# Side-chain replacements in a minibinder against the copper chaperone PCu(A)C

Target, PCu(A)C: MKIKALLLSLLTISPFTSACAKIMAHDVYARATPPSAETSALFGHFMNHSDKDRYIVSAETKAAGKVELHDVIMDGEVMKMRQVEKIKIPANGSVTLKPGSLHIMLFNLEKPLAEGNTIPVKITFANGETQELEAPIKKVMSGMKHEHHH

Starting design, a 90-residue minibinder: MLEIMDRLIEIAEELEGVFYEKHKGFAEMRKKDLKEGRENAKTKEEYGEMFDELAFLVMMAKNYGKPEAKKKISDLYLEHLELKEKFENL

Folding the sequences together gives this model.
């Protein structure tokens, strides 16, 4: 005798992945490099539309052999660049990655980064979620010569 | 304002000397961008982007610069931060 009275309707509670809880990447880009360059960086802006703090814990791209989260600090009169374990994106807030501050270093580039191309980047957050981005390669800061985000 | 921007260009020129020959392209690219920013910017926000261009050059100088230039690089970065503070208070 087959009992097919399955309480499947209780199992059809739609898992709402809250679109409002997502991290939105804005203007994430890589800096163009001169010929023979081995290093560059990613910059940009991440907005957190959730009520929980989020943390970037790693990034990866096939364009670079090693990717690290970094910051720049002054210790007295000594400039230091240091690796950090995570980058916080506050609840209902944002973080900006920019030169001379929090940034993502790209080491051991497979080839120089040429303006006009993109590189794929995978961002991993502390909660295990990931985002895949296509980061344009820019020669100049976008506000001086580019119109896409005035 | 423009006096500050001219000093940023001078700092980039000083940083060029801290690189070995094969890496001077970082300074050449940034100097060009800074000069174009100085000539073409029309708003405070656009002039402000020149600080990011110089900060990137300082980061690359820290990574690629000659070991004997470490203090010079730190001193120039500190001056850049002081100029940024002055600029923001305009």
């Amino acid at each position: 005798m087959k009992i097919k009275a399955l309480l499947l309707s209780l199992l059809t509670i739609s898992p709402f992945t809250s679109a409002c809880a997502k991290i939105m990447a804005h203007d994430v880009y890589a800096r163009a490099t001169p010929p023979s360059a081995e290093t560059s960086a990613l910059f940009g802006h991440f907005m957190n539309h959730s009520d929980k703090d989020r943390y970037i814990v790693s990034a990866e791209t096939k364009a670079a052999g090693k990717v690290e989260l970094h910051d720049v600090i002054m210790d007295g009169e000594v400039m230091k660049m240091r690796q950090v374990e995570k980058i916080k994106i506050p609840a209902n807030g944002s973080v900006t990655l920019k030169p001379g501050s929090l940034h993502i270093m790209l080491f051991n580039l497979e080839k120089p980064l040429a303006e006009g191309n993109t590189i794929p980047v995978k961002i991993t957050f502390a909660n295990g979620e990931t985002q895949e981005l296509e980061a344009p390669i820019k020669k100049v800061m976008s506000g001086m010569k580019h119109e896409h985000h005035h | 304002m423009l006096e500050i921007m001219d000093r940023l260009i001078e700092i980039a020129e000083e940083l060029e000397g801290v690189f070995y020959e094969k890496h001077k392209g970082f300074a050449e690219m940034r100097k060009k961008d800074l000069k174009e920013g100085r000539e073409n910017a029309k708003t405070k926000e656009e002039y402000g982007e020149m600080f990011d261009e110089l900060a990137f050059l300082v980061m690359m100088a820290k990574n690629y610069g000659k070991p004997e230039a470490k203090k010079k690089i730190s001193d120039l970065y500190l001056e850049h931060l002081e100029l940024k503070e002055k600029f923001e208070n305009l």

The site spans several target strands and their adjoining loops. Binder helix 3 lies across a largely nonpolar surface formed by target F43, M79, M81 and P99, with target R31 alongside. Helix 2 meets the target loop from A32 to A37, and helix 4 covers target V72, M74 and V78. Below, residues belong to the binder unless marked as the target's. All structures and outcomes are computed, and none has been measured.

## Trial 1. L78->F

L78, on helix 4, rests against target M74. With phenylalanine here, the design ranks far worse than the start. No reliable binding pose emerges, so contacts cannot explain the loss, although the larger ring may be hard to accommodate.

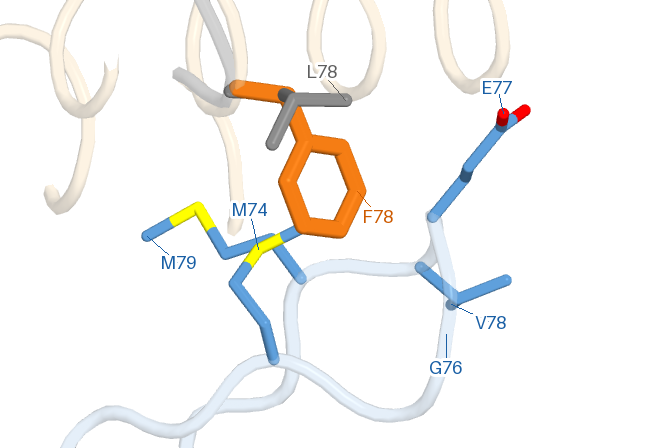
L78->F laid onto the earlier design's pose near target M74 and E77, with the old side chain gray, the new one orange and target residues blue. The close-ups each come from a single predicted structure, whose polar contacts are dashed; the text follows the consensus of the predictions, so the two can differ.

## Trial 2. M59->Y

M59, on helix 3, sits among target F43, M81, P99, G100 and H103. Tyrosine is predicted to weaken binding severely, and the starting design is retained. The variant cannot be placed with confidence. A rigid aromatic ring plausibly fits poorly where a flexible, unbranched chain can settle.

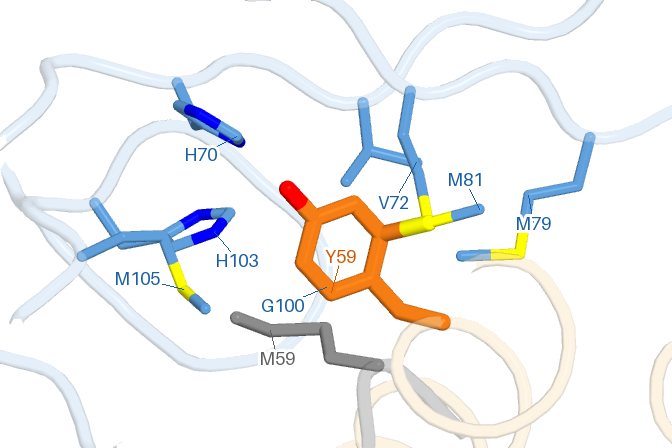
M59->Y with target M81, G100, H103 and their neighbors.

## Trial 3. K62->V

K62, on helix 3, lies against target M79 and M81 and hydrogen-bonds to the backbone of the former. The valine variant is a better predicted binder and becomes the best design so far.

V62 keeps only the packing against target M79. Elsewhere, M60 meets target T39 and K71 forms a salt bridge with target E77, while E53 loses its contacts with target M141. A compact nonpolar group may suit this methionine surface better than a charged one, even at the cost of a hydrogen bond.

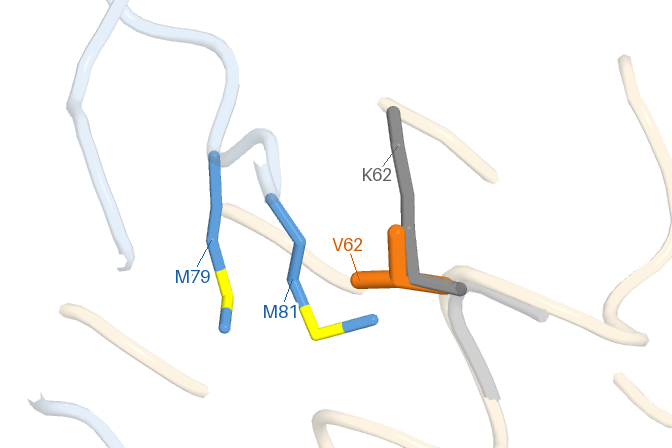
K62->V beside target M79 and M81.

## Trial 4. F56->G and M60->Y

On helix 3, F56 contacts target R31, F43 and P99, and M60 contacts target T39. The calculation strongly disfavors the double replacement.

G56 only grazes target R31 and P99, and Y60 merely brushes target A37, E38 and T39. M59 also loses target F43, and Y64 loses a hydrogen bond to target T39. Glycine probably leaves a cavity and loosens the helix, but its effect cannot be separated from that of the tyrosine.

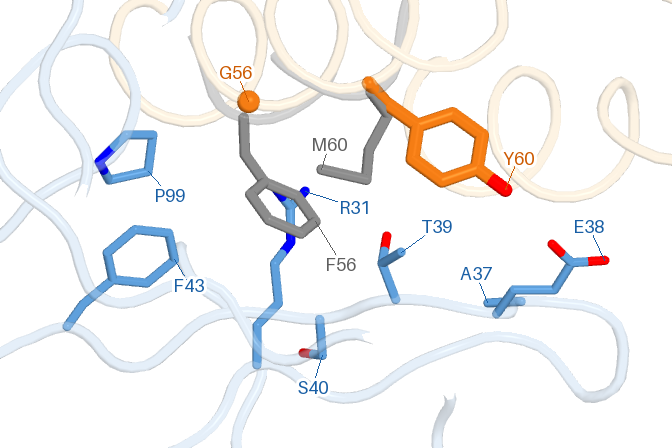
F56->G and M60->Y with target R31, T39, F43 and P99.

## Trial 5. F26->I and E53->K

F26, on helix 2, covers target P34 and A37. E53, on helix 3, forms a salt bridge with target R31 and touches target V140. The variant is a much poorer predicted binder than the best design so far.

I26 retains only target A37, and K53 only target V140. Replacing an acidic partner of the arginine with a like charge is a likely penalty, though lost packing on the proline may also contribute.

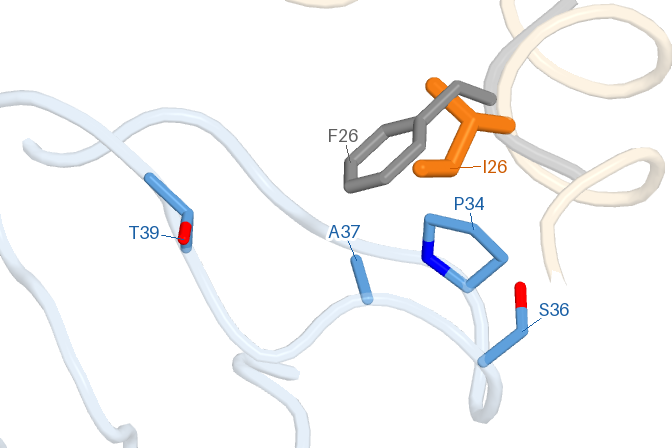
F26->I near target P34, S36, A37 and T39.

## Trial 6. V58->F

V58, on helix 3, touches target M79. Phenylalanine is predicted to improve binding and is carried forward alongside V62.

F58 meets the same methionine, perhaps covering it more fully, since aromatic rings pair well with sulfur-containing side chains. M50 gains contact with target M141. The improvement comes despite the loss of the K71 salt bridge and of the hydrogen bond from Y77 to the backbone of target G100.

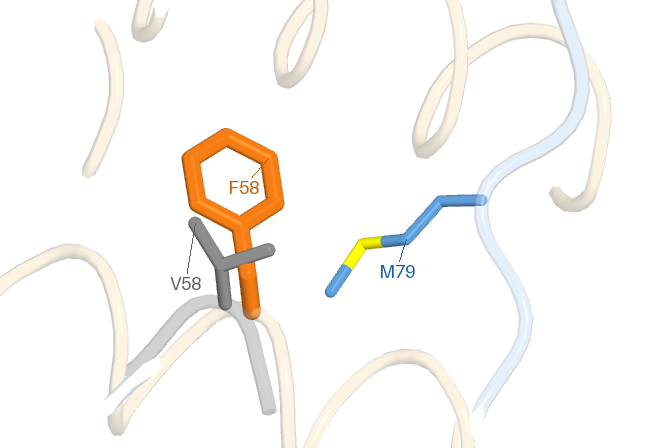
V58->F beside target M79.

## Trial 7. L78->S

In the best design so far, L78 contacts target M74 and E77. Serine leaves predicted binding essentially unchanged and is not adopted.

S78 scarcely reaches target M74, while R30 gains a hydrogen bond to the backbone of target A32. The leucine's packing appears to contribute little, or its loss is offset elsewhere.

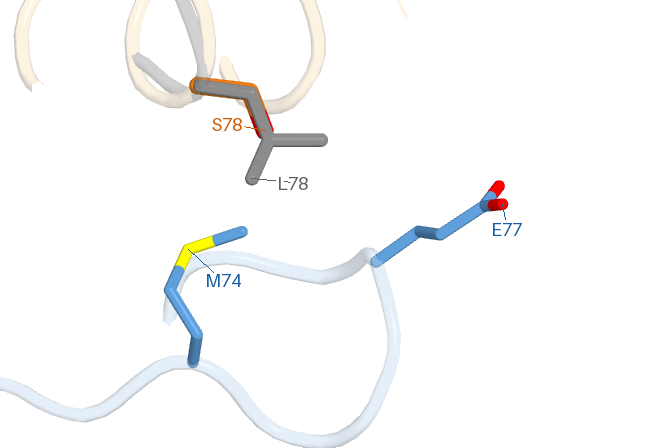
L78->S beside target M74 and E77.

## Trial 8. V62->A and L81->P

V62 lies against target M79, whereas L81, on helix 4, makes only glancing contact with target M74. Together the replacements rank far worse.

The model yields no dependable pose. Proline may disrupt helix 4, because it lacks the backbone NH needed for helical hydrogen bonding, and alanine offers less packing surface than valine. Either could account for the result.

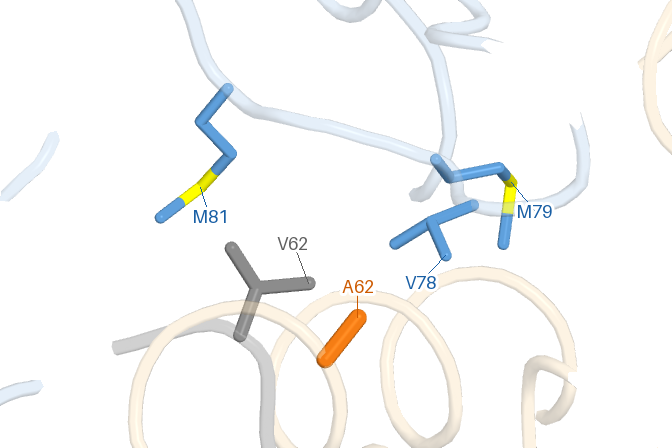
V62->A with target V78, M79 and M81.

## Trial 9. A55->M and L78->F

A55, on helix 3, sits against target P99, and L78 against target M74 and E77. This combination is predicted to impair binding.

M55 reaches target M79, P99 and G100, and F78 keeps both of the leucine's partners. S74 gains a hydrogen bond to the backbone of target E77, but Y77 loses target V72. Added bulk may displace helix 4. Since L78->F was disfavored alone in trial 1, the methionine is not necessarily at fault.

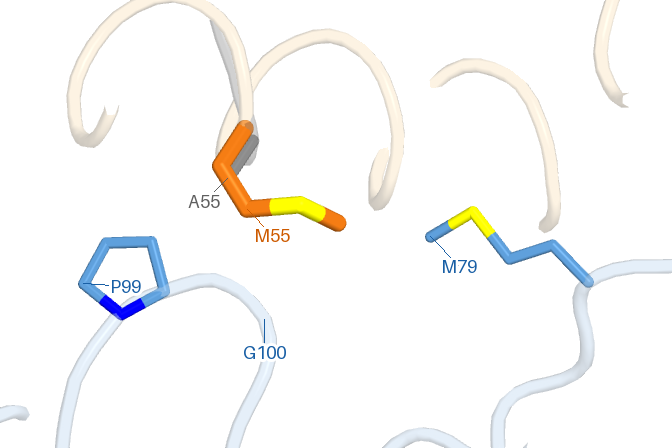
A55->M with target M79, P99 and G100.

## Trial 10. F26->Y and R30->V

On helix 2, F26 rests on target P34 and A37, and R30 holds a positive charge close to target R31. The calculation favors the pair, and both replacements enter the best design so far.

Y26 preserves the ring's packing and adds a hydrogen bond to the backbone of target T39. V30 hardly contacts target R31. Salt bridges appear between D33 and target R31 and between K22 and target E38. The added hydroxyl and the relief of charge repulsion are both plausible causes, and neither is tested alone.

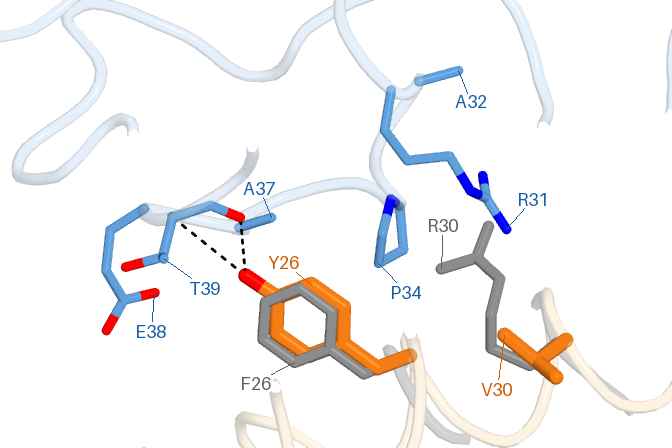
F26->Y and R30->V with target R31, P34, A37 and T39.

## Trial 11. M59->Q

M59 now contacts target F43, M81, P99 and H103. The glutamine variant ranks about the same, so methionine stays.

Q59 lies against target V72, M81 and H103 and hydrogen-bonds to the backbone of target G100. Its similar length and flexibility may let it fill the space, with a polar contact compensating for lower hydrophobicity.

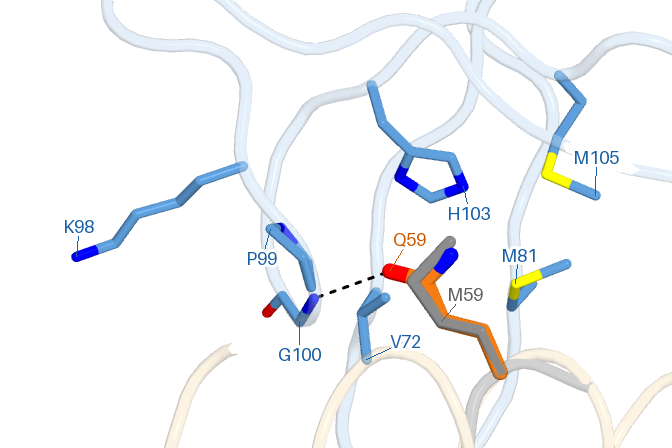
M59->Q among target V72, M81, G100 and H103.

## Trial 12. M59->T and S74->H

M59 occupies the same cluster around target F43 and M81. S74, on helix 4, touches target V78 and hydrogen-bonds to the backbone of target M79. Predicted binding weakens sharply when both are replaced.

T59 reaches only target M81. H74 contacts target M74, E77 and V78, and its hydrogen bond goes to the backbone of target E77 instead. Y77 loses target V72, and the K22 salt bridge disappears. Threonine may underfill the center while histidine crowds helix 4, in unknown proportions.

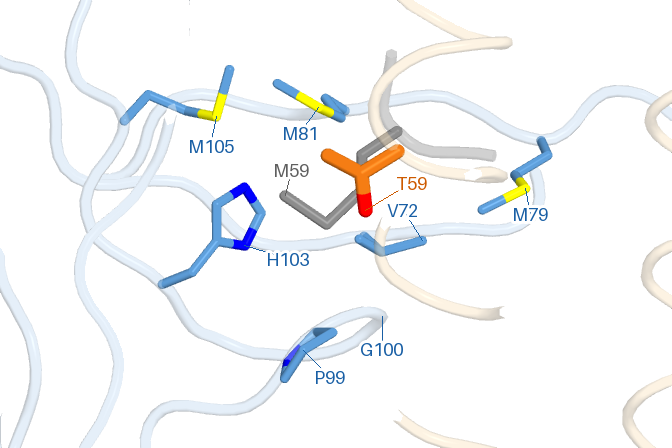
M59->T with target M81, P99, H103 and nearby residues.

## Trial 13. K22->R and M60->G

K22, on helix 2, pairs with target E38, and M60 leans on target T39. The resulting design is a poorer predicted binder.

R22 forms no salt bridge, although its backbone hydrogen-bonds to target S36, and G60 has no persistent partner. H23 and Y64 also lose contacts with target E38, while Y26 gains a hydrogen bond to that residue's backbone. Lost packing and a more flexible helix at position 60 could explain the decline, but arginine may share responsibility.

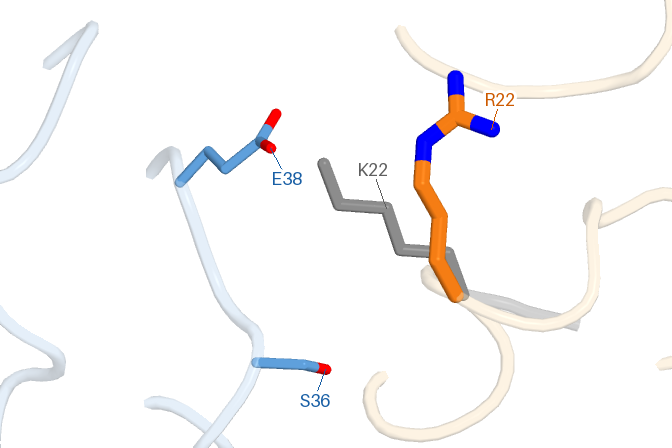
K22->R near target S36 and E38.

## Trial 14. G25->V and S74->R

G25, on helix 2, just brushes target P34, while S74 contacts target V78 and the backbone of target M79. The variant ranks worse than the best design so far.

V25 packs against target P34, but M29 loses target A32. R74 shifts its packing and hydrogen bond to target E77, and Y77 again loses target V72. The resemblance to trial 12 suggests that position 74 suits a small residue, although both trials include a second replacement.

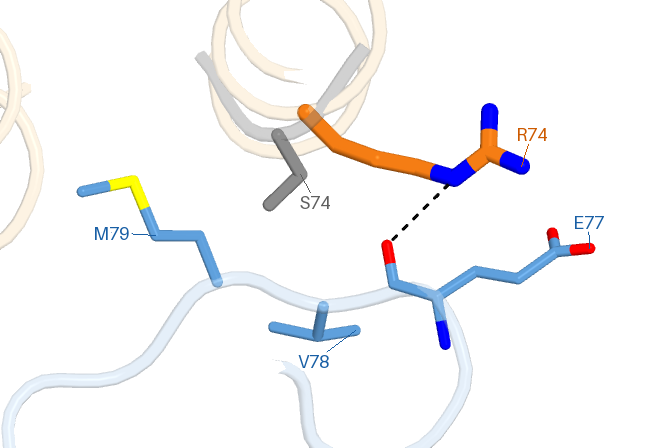
S74->R with target E77, V78 and M79.

## Trial 15. K22->E

This replacement reverses the charge of K22, the salt-bridge partner of target E38. The calculation shows no clear preference, and lysine is kept.

E22 makes no lasting contact with the target. The bridge therefore seems dispensable, as is common for ion pairs exposed to water.

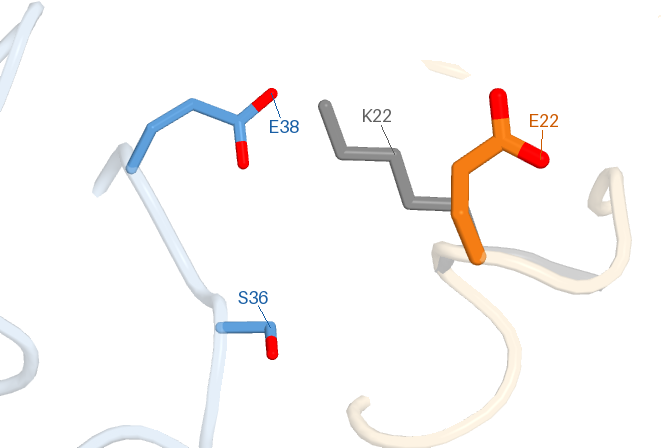
K22->E near target S36 and E38.

## Trial 16. M29->Q and K42->Q

M29, on helix 2, runs along target R31 through P34, while K42, in a loop, has no consistent target contact. Predicted binding is about level, and neither glutamine is carried forward.

Q29 hydrogen-bonds to target R31 and touches target T33, and Q42 meets target H146. These contacts may balance the lost methionine packing.

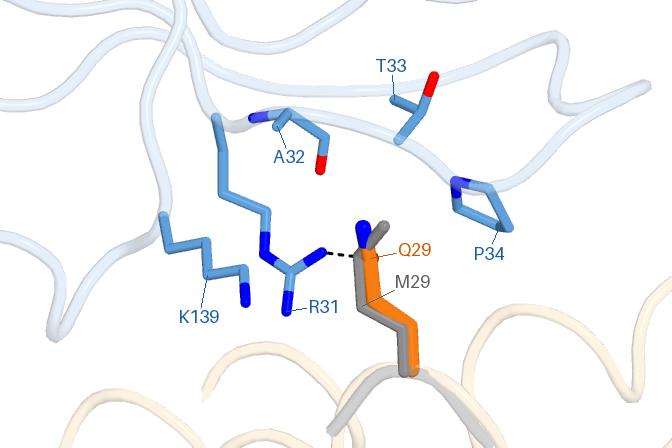
M29->Q with target R31, A32, T33 and P34.

## Trial 17. E49->D

E49, on helix 3, rests against target M144. Shortening it to aspartate makes little difference to the ranking, and glutamate remains.

D49 only skims target V140, M141 and K145. The charge is conserved, and the longer side chain's packing apparently matters little.

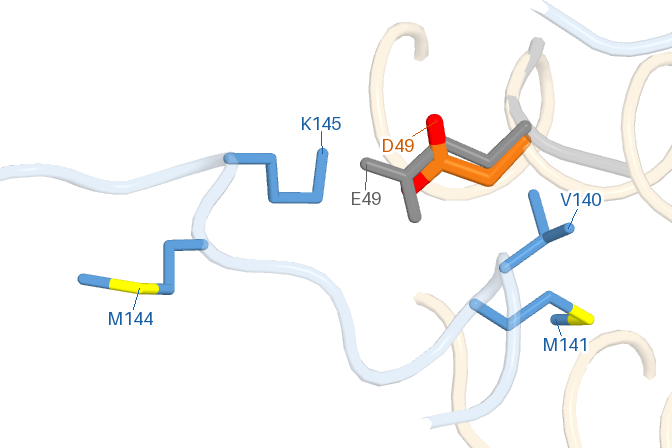
E49->D near target V140, M141, M144 and K145.

## The final design and what the target favors

The best design overall comes from trial 10 and carries F26->Y, R30->V, V58->F and K62->V. It is a far better predicted binder than the start, with a confidently modelled interface.

Final design: MLEIMDRLIEIAEELEGVFYEKHKGYAEMVKKDLKEGRENAKTKEEYGEMFDELAFLFMMAVNYGKPEAKKKISDLYLEHLELKEKFENL

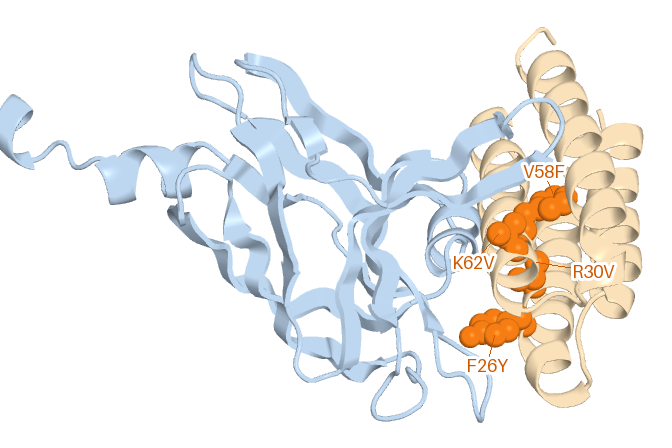
The whole final complex, with the target pale blue, the binder pale orange and side chains that differ from the start as orange spheres.

The predictions favor a nonpolar face on helix 3. The clearest evidence is for an aromatic ring at position 58 and a compact hydrophobic residue at 62, both against target M79. Position 59 suits a flexible, unbranched chain, methionine or glutamine, reaching target M81 and H103.

Paired replacements give less direct support for F56 over target F43 and P99, M60 against target T39, and a small serine at 74 bonded to the backbone of target M79. They also favor tyrosine at 26, which combines packing with a hydrogen bond. Around target R31, the preferred arrangement has acidic E53 and D33 and no positive charge at 30. Positions 22, 29, 42 and 49 appear more tolerant.

The predictions argue against aromatic rings at 59 and 78 and, more tentatively, against large residues at 74, lysine at 53, and glycine or proline introduced into helices 3 and 4.